# Designing a minibinder against an ArsR family regulator

The target was an ArsR family transcriptional regulator from Propionivibrio.

Target sequence: MTNADKRDNGACGCALSARGRALLFGLSSLNRLRVLYALEDEERCVGELVDALGLSQSLVSQQLGLLLDGKLVSARRSGRRTYYAIASPDLNALLKMALDTYRHS

Starting binder: PKSEEEVLKIAKKMMKEIVKQIKKDPESEEVEEKMKEFKEFGEKYVSGEKAKIIAQAQYAIAENIREELKEKRKQ

Computed backbone of the complex, before any changes:
Amino acid sequence: MTNADKRDNGACGCALSARGRALLFGLSSLNRLRVLYALEDEERCVGELVDALGLSQSLVSQQLGLLLDGKLVSARRSGRRTYYAIASPDLNALLKMALDTYRHS
Amino acid sequence: PKSEEEVLKIAKKMMKEIVKQIKKDPESEEVEEKMKEFKEFGEKYVSGEKAKIIAQAQYAIAENIREELKEKRKQ
């Protein structure tokens, strides 16, 4: 439904919460999707994500910043490393249901 | 649609078939038509914020899989 109509009601009963919109934003980019998938079962530091995804450290850090801003992940400092995890168990449950599509292909 | 659980089961089955067709030919008109059908199904029959988030996320994930496979085939 691209657009044509501008109008009428786009926001009515179809509106999502800020959390829902943030989740869809995180899943709308292949790189962000892959980071979220790598975090679904356990927290990881940047180096582990770089190794798991085969992406550059700067790109992984950029994606993590976007996910932090969207409150999709949280950061925990431990020693000299920062570990990232899905921000809450409720969010993780939603992600696991949606990521079945990615896993089950 | 009856219950939220039943509607989500239908959506899951539809999406499983869509991903199967994406893997077969991500650029086919059949994929285009099935993705449109899924979106219309979600808008018409999926109610409740949690179910809407899940259905829309499934759609977004399928589009990412589709785009990834399109890029791989162009190499």

Nothing was tested at the bench: all structures and effects on binding are a model's predictions.

## The start of the binder's third helix

The first variant, E49->N, was predicted to weaken binding. In the starting binder, E49 on helix 3 hydrogen-bonded to the target's S17, including its backbone. Asparagine, shorter and uncharged, only grazed that serine, so lost reach may explain the result.

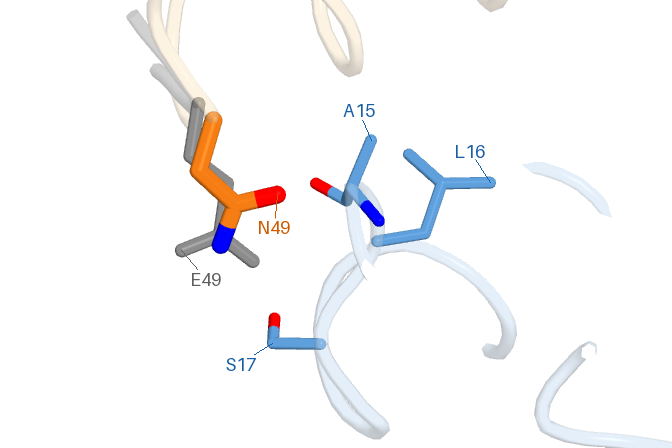
E49->N beside the target's A15, L16 and S17, with the old side chain gray, the new one orange and target residues blue. Dashes in these pictures mark polar contacts in a single prediction; the text follows the consensus of the predictions, so the two can differ.

V46->A was computed to be favorable and became the best design so far. Neither side chain at this loop position made steady contact with the target. The binder's K50 gained packing against the target's M97, so any benefit was probably indirect.

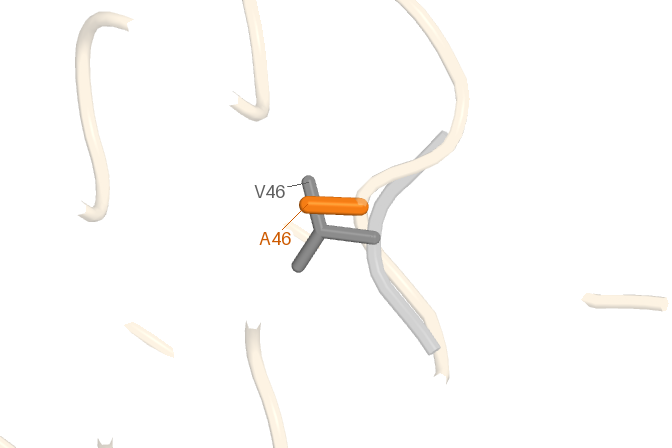
V46->A, with no target residue near enough to draw.

## Helix 3 and the target's leucines

N64->A was predicted to weaken binding sharply. The binder's N64 had hydrogen-bonded to the backbone of the target's L27 and rested against L30. With alanine, the model could not place the binder reliably. A methyl group cannot form that bond, which suggests that the asparagine served as an anchor.

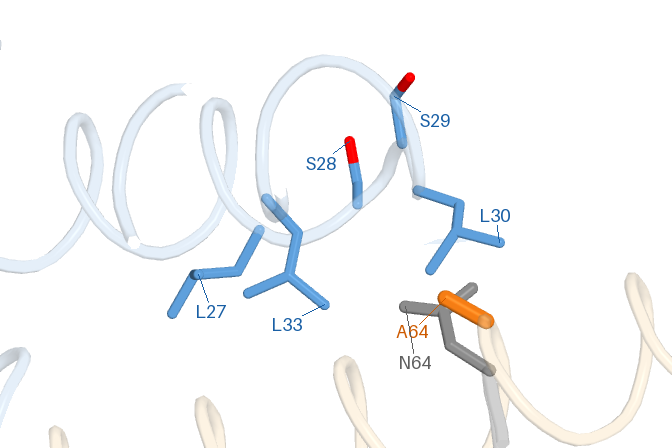
N64->A near the target's L27, S28, S29, L30 and L33.

Together, V7->I, Q56->E and E68->F were computed to be unfavorable. Binder position 7 still had no stable contact, while 56 and 68 stayed against the target's L24 and L30, respectively. Helix 1 traded packing on the target's S105 for T101 and Y102, and the binder's E49 lost a hydrogen bond to the target's S17. No single substitution could be blamed.

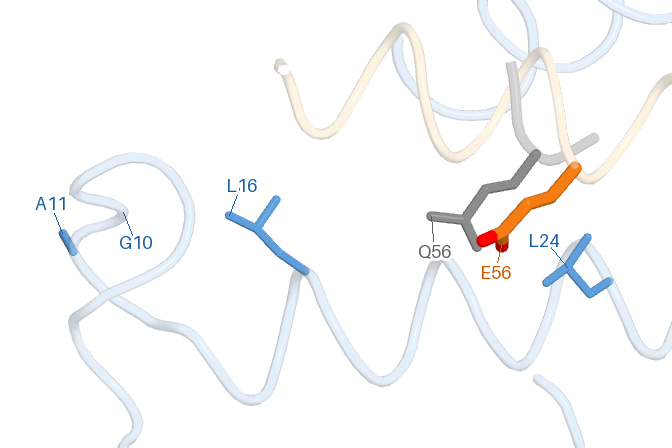
Q56->E with the target's G10, A11, L16 and L24.

The combination of K23->Q, A57->F and I65->V was predicted to weaken binding greatly, and no dependable complex emerged. The binder's K23 had lain against the target's S105, and I65 against Y102. Its A57 had brushed the target's L23, L24, L27 and A98. A phenyl ring may have crowded that spot, though the other substitutions could also have contributed.

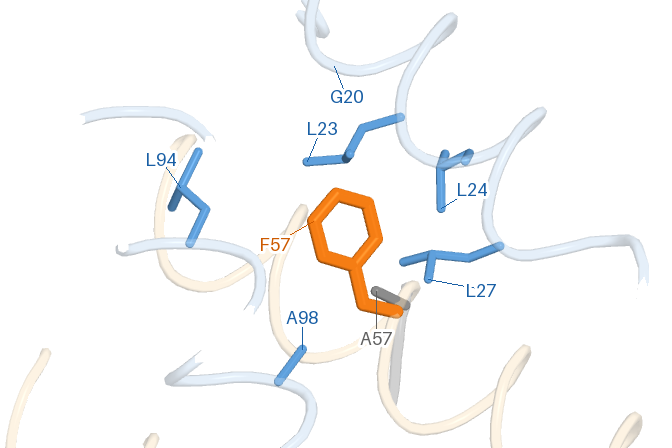
A57->F among the target's G20, L23, L24, L27, L94 and A98.

I53->Y was computed to be unfavorable. The binder's isoleucine had packed against the target's G20 and L23. Tyrosine kept G20 but left L23, reaching L16 and S17 and hydrogen-bonding to the serine. Meanwhile, the binder's E49 lost its bond to that serine's backbone. The new contacts apparently did not make up for accommodating a large ring.

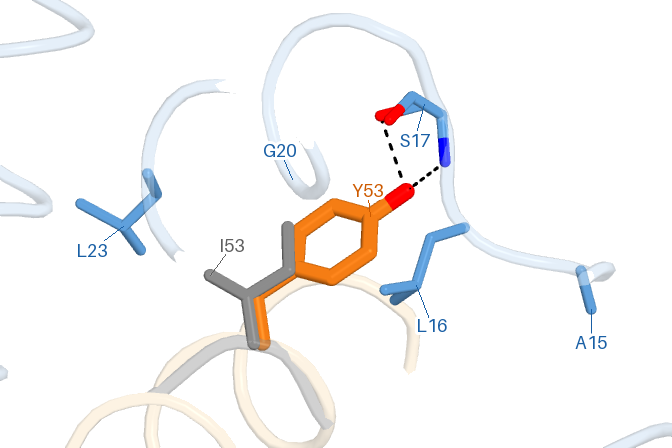
I53->Y beside the target's A15, L16, S17, G20 and L23.

At the same position, I53->T left predicted binding about the same and was not kept. Threonine, branched like isoleucine but smaller and more polar, preserved the packing on the target's G20 and L23. Compact shape may matter more here than a wholly nonpolar side chain.

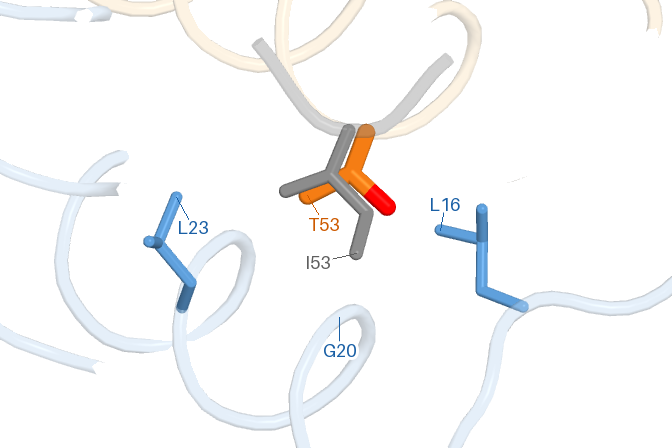
I53->T with the target's L16, G20 and L23.

## The target's C-terminal helix and the neighboring surface

K12->N, on the binder's helix 1, was computed to be strongly unfavorable. Lysine had formed a salt bridge with the target's D100, whereas asparagine hydrogen-bonded to T101. The binder's V19 and K23 also stopped packing on the target's S105. Despite new contacts around the target's T101 and Y102, the charge pair seemed hard to replace.

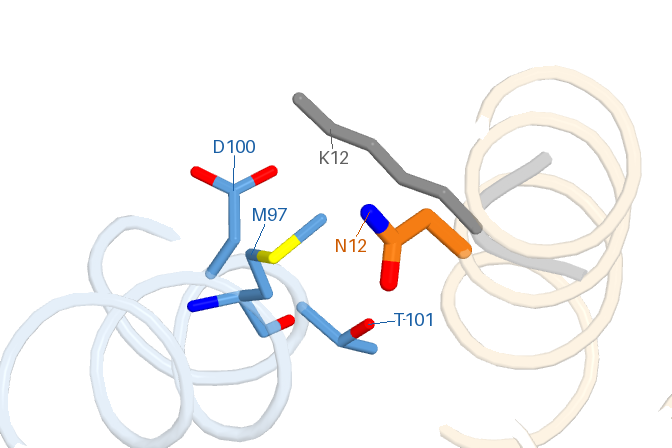
K12->N near the target's M97, D100 and T101.

A variant carrying I54->V, A60->V and E68->D was predicted to strengthen binding greatly, and all three joined V46->A in the best design so far. On helix 3, position 54 switched from the target's L94 to M97, and 68 stayed against L30. At 60, alanine had only skimmed the target's L27 and S28, while valine packed against both.

Filling that gap is a plausible explanation, but no substitution was tested alone. The gain came even though the binder's E49 lost its bond to the backbone of the target's S17, so that bond appeared dispensable here.

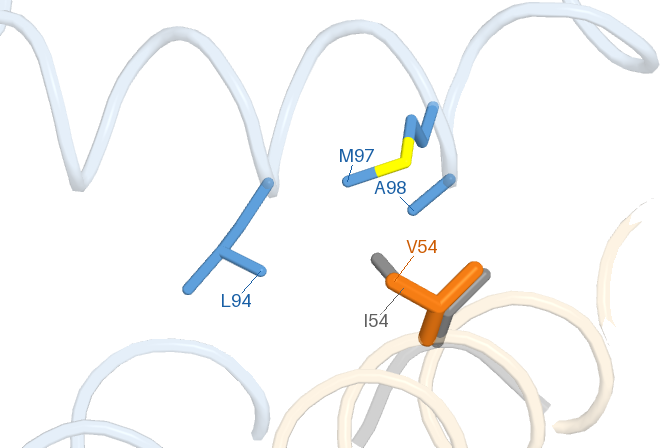
I54->V beside the target's L94, M97 and A98.

I53->T, tried on this new background, again made little difference to predicted binding and was set aside. This time, packing on the target's G20 and L23 faded to light touches with those residues and with L16, L24 and L94. The binder's K52 gained the target's L16, while its E49 lost a salt bridge to the target's R19, and helix 1 lost contacts with S105. The contacts alone did not explain the even outcome.

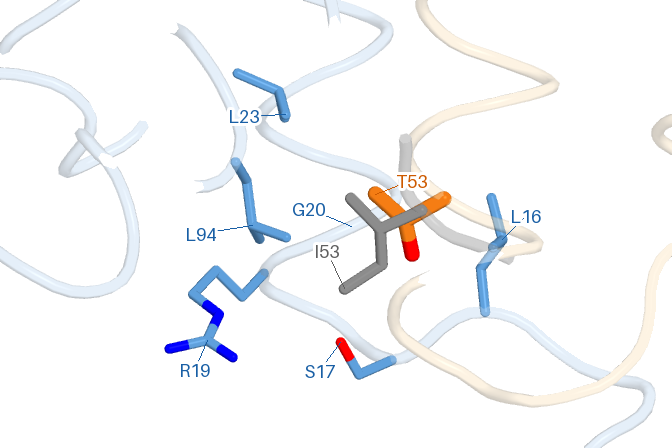
I53->T among the target's L16, S17, R19, G20, L23 and L94.

Making M15->W, K16->L and A57->Y at once was computed to be highly unfavorable, leaving the binder without a credible placement. Its M15 had packed on the target's T101, its K16 had no lasting contact, and its A57 sat lightly against the target's leucines and A98. Crowding by a ring at 57 was again a candidate, but so was the bulky tryptophan.

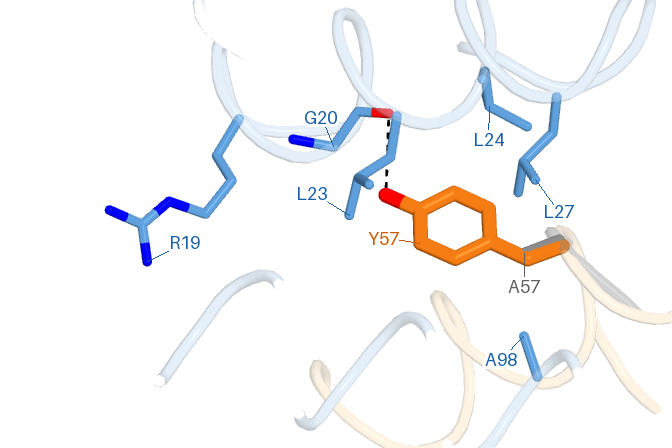
A57->Y with the target's R19, G20, L23, L24, L27 and A98.

## Polar contacts on helices 1 and 3

N64->S was predicted to weaken binding. Serine stayed against the target's L30 but lost the hydrogen bond to the L27 backbone. The binder's K23 and K50 also lost packing on the target's S105 and L94, respectively. Taken with the alanine variant, this suggested that position 64 needs both a hydrogen-bonding group and the length to deliver it.

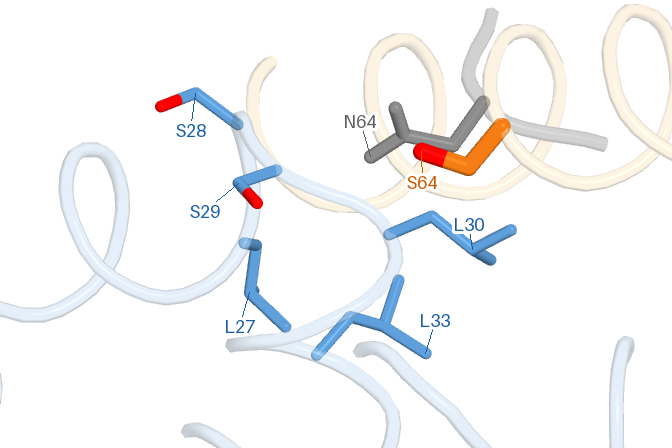
N64->S near the target's L27, S28, S29, L30 and L33.

The substitution K12->I was computed to be unfavorable. Isoleucine lay against the target's D100 but could not pair with its charge. The binder's K16, a helical turn away, took over the salt bridge, perhaps softening the loss, while its E49 lost the bridge to the target's R19. Both neutral replacements had now fared worse than lysine, pointing to a preference for positive charge at 12.

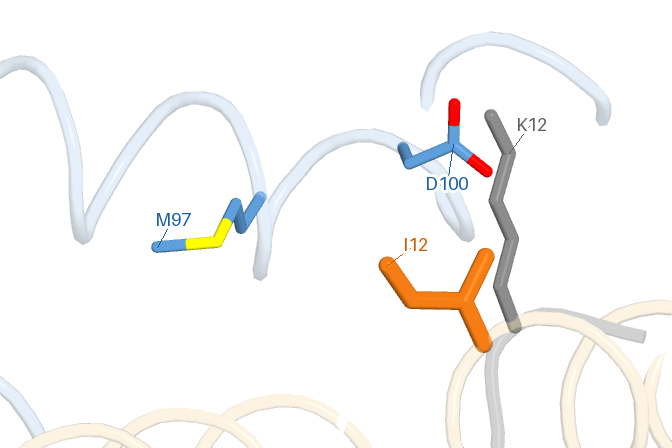
K12->I beside the target's M97 and D100.

Combining L8->K, M15->R and K23->N on helix 1 was predicted to weaken binding severely, and the model found no convincing complex. The binder's L8 had made no steady contact, M15 had packed on the target's T101, and K23 had rested on S105 and hydrogen-bonded to its backbone. Added charge or the shorter reach at 23 could have been responsible, but their effects could not be separated.

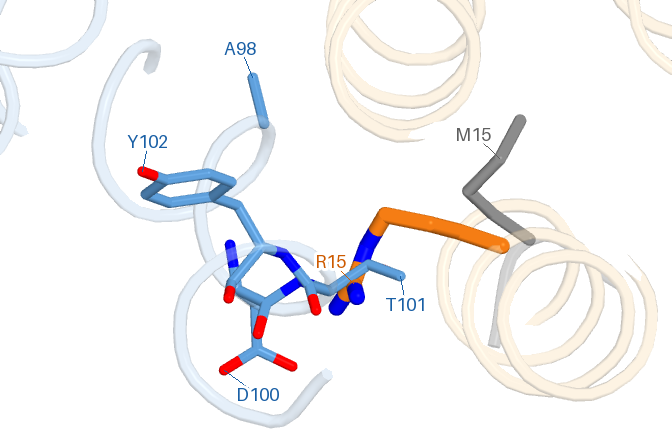
M15->R, with the variant overlaid on the earlier design's pose, near the target's A98, D100, T101 and Y102.

## The middle of helix 3

Q58->M was computed to be very unfavorable. The binder's glutamine had only lightly touched the target's M97, A98 and T101, yet methionine left no trustworthy binding arrangement. Such faint contacts did not explain so large an effect, although the polar amide may have mattered.

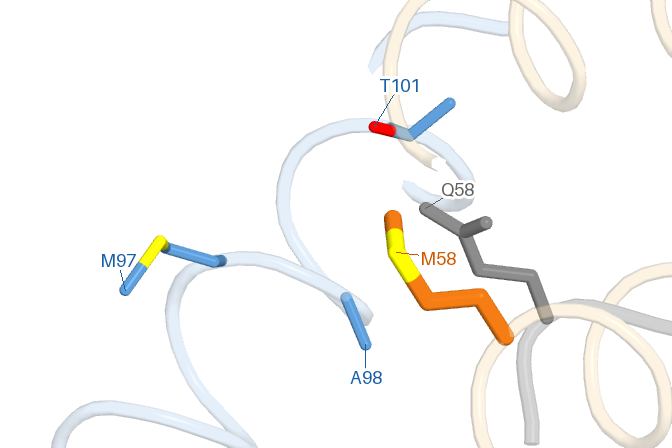
Q58->M with the target's M97, A98 and T101.

A57->G was predicted to strengthen binding and was kept. Glycine still grazed the target's L24, L27 and A98, but no longer L23. Although glycine usually destabilizes a helix, removing the methyl group may have let the binder settle closer. That reading also fits the poor results of both variants with a ring here.

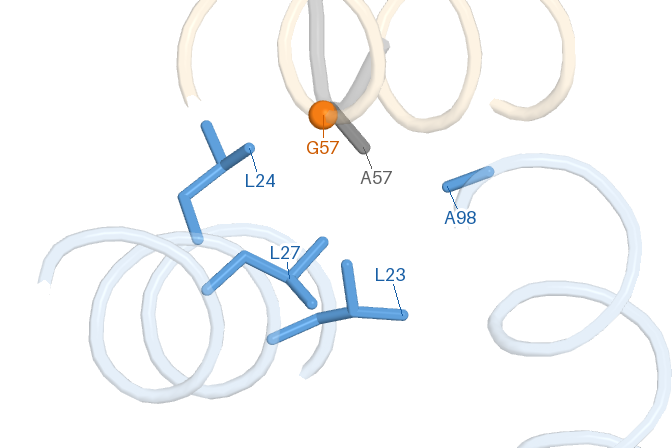
A57->G among the target's L23, L24, L27 and A98.

## What the target wants from a binder

The best design overall carried V46->A, I54->V, A57->G, A60->V and E68->D. It was predicted to bind far more strongly than the starting design, with a confidently modelled interface.

Final binder: PKSEEEVLKIAKKMMKEIVKQIKKDPESEEVEEKMKEFKEFGEKYASGEKAKIVAQGQYVIAENIREDLKEKRKQ

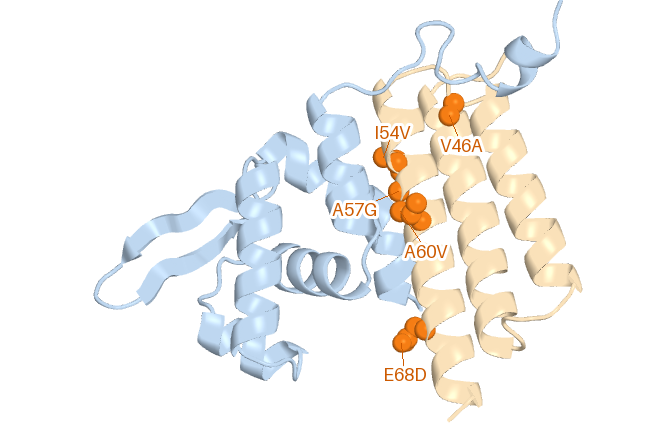
The whole final complex, with the target pale blue, the binder pale orange and side chains that differ from the start as orange spheres.

The predictions favor a closely fitting helix 3 with compact, mostly nonpolar side chains. The binder's I61, never varied, lay at the center against the target's L27, L33, A98, L99, T101 and Y102, with its I65 also on Y102. Glycine was preferred at binder position 57, and isoleucine or threonine suited 53, opposite the target's G20 and L23. The binder's V54, V60 and D68, against the target's M97, L27 and L30 respectively, were supported only as a set.

Around that core, the predictions favor polar side chains with enough reach: the binder's N64 for the target's L27 backbone, K12 near D100, and E49 for S17. The K12 salt bridge was not a steady contact in the final model, so the case for lysine rests on the earlier variants. They also favor keeping the binder's Q58 beside the target's A98. Binder residues M15 and K23 contacted the target's T101 and S105, but were never varied alone.

The substitutions to avoid, on these predictions, are tyrosine at binder position 53, shorter side chains at 49 or 64, neutral residues at 12, methionine at 58 and, less certainly, aromatic rings at 57.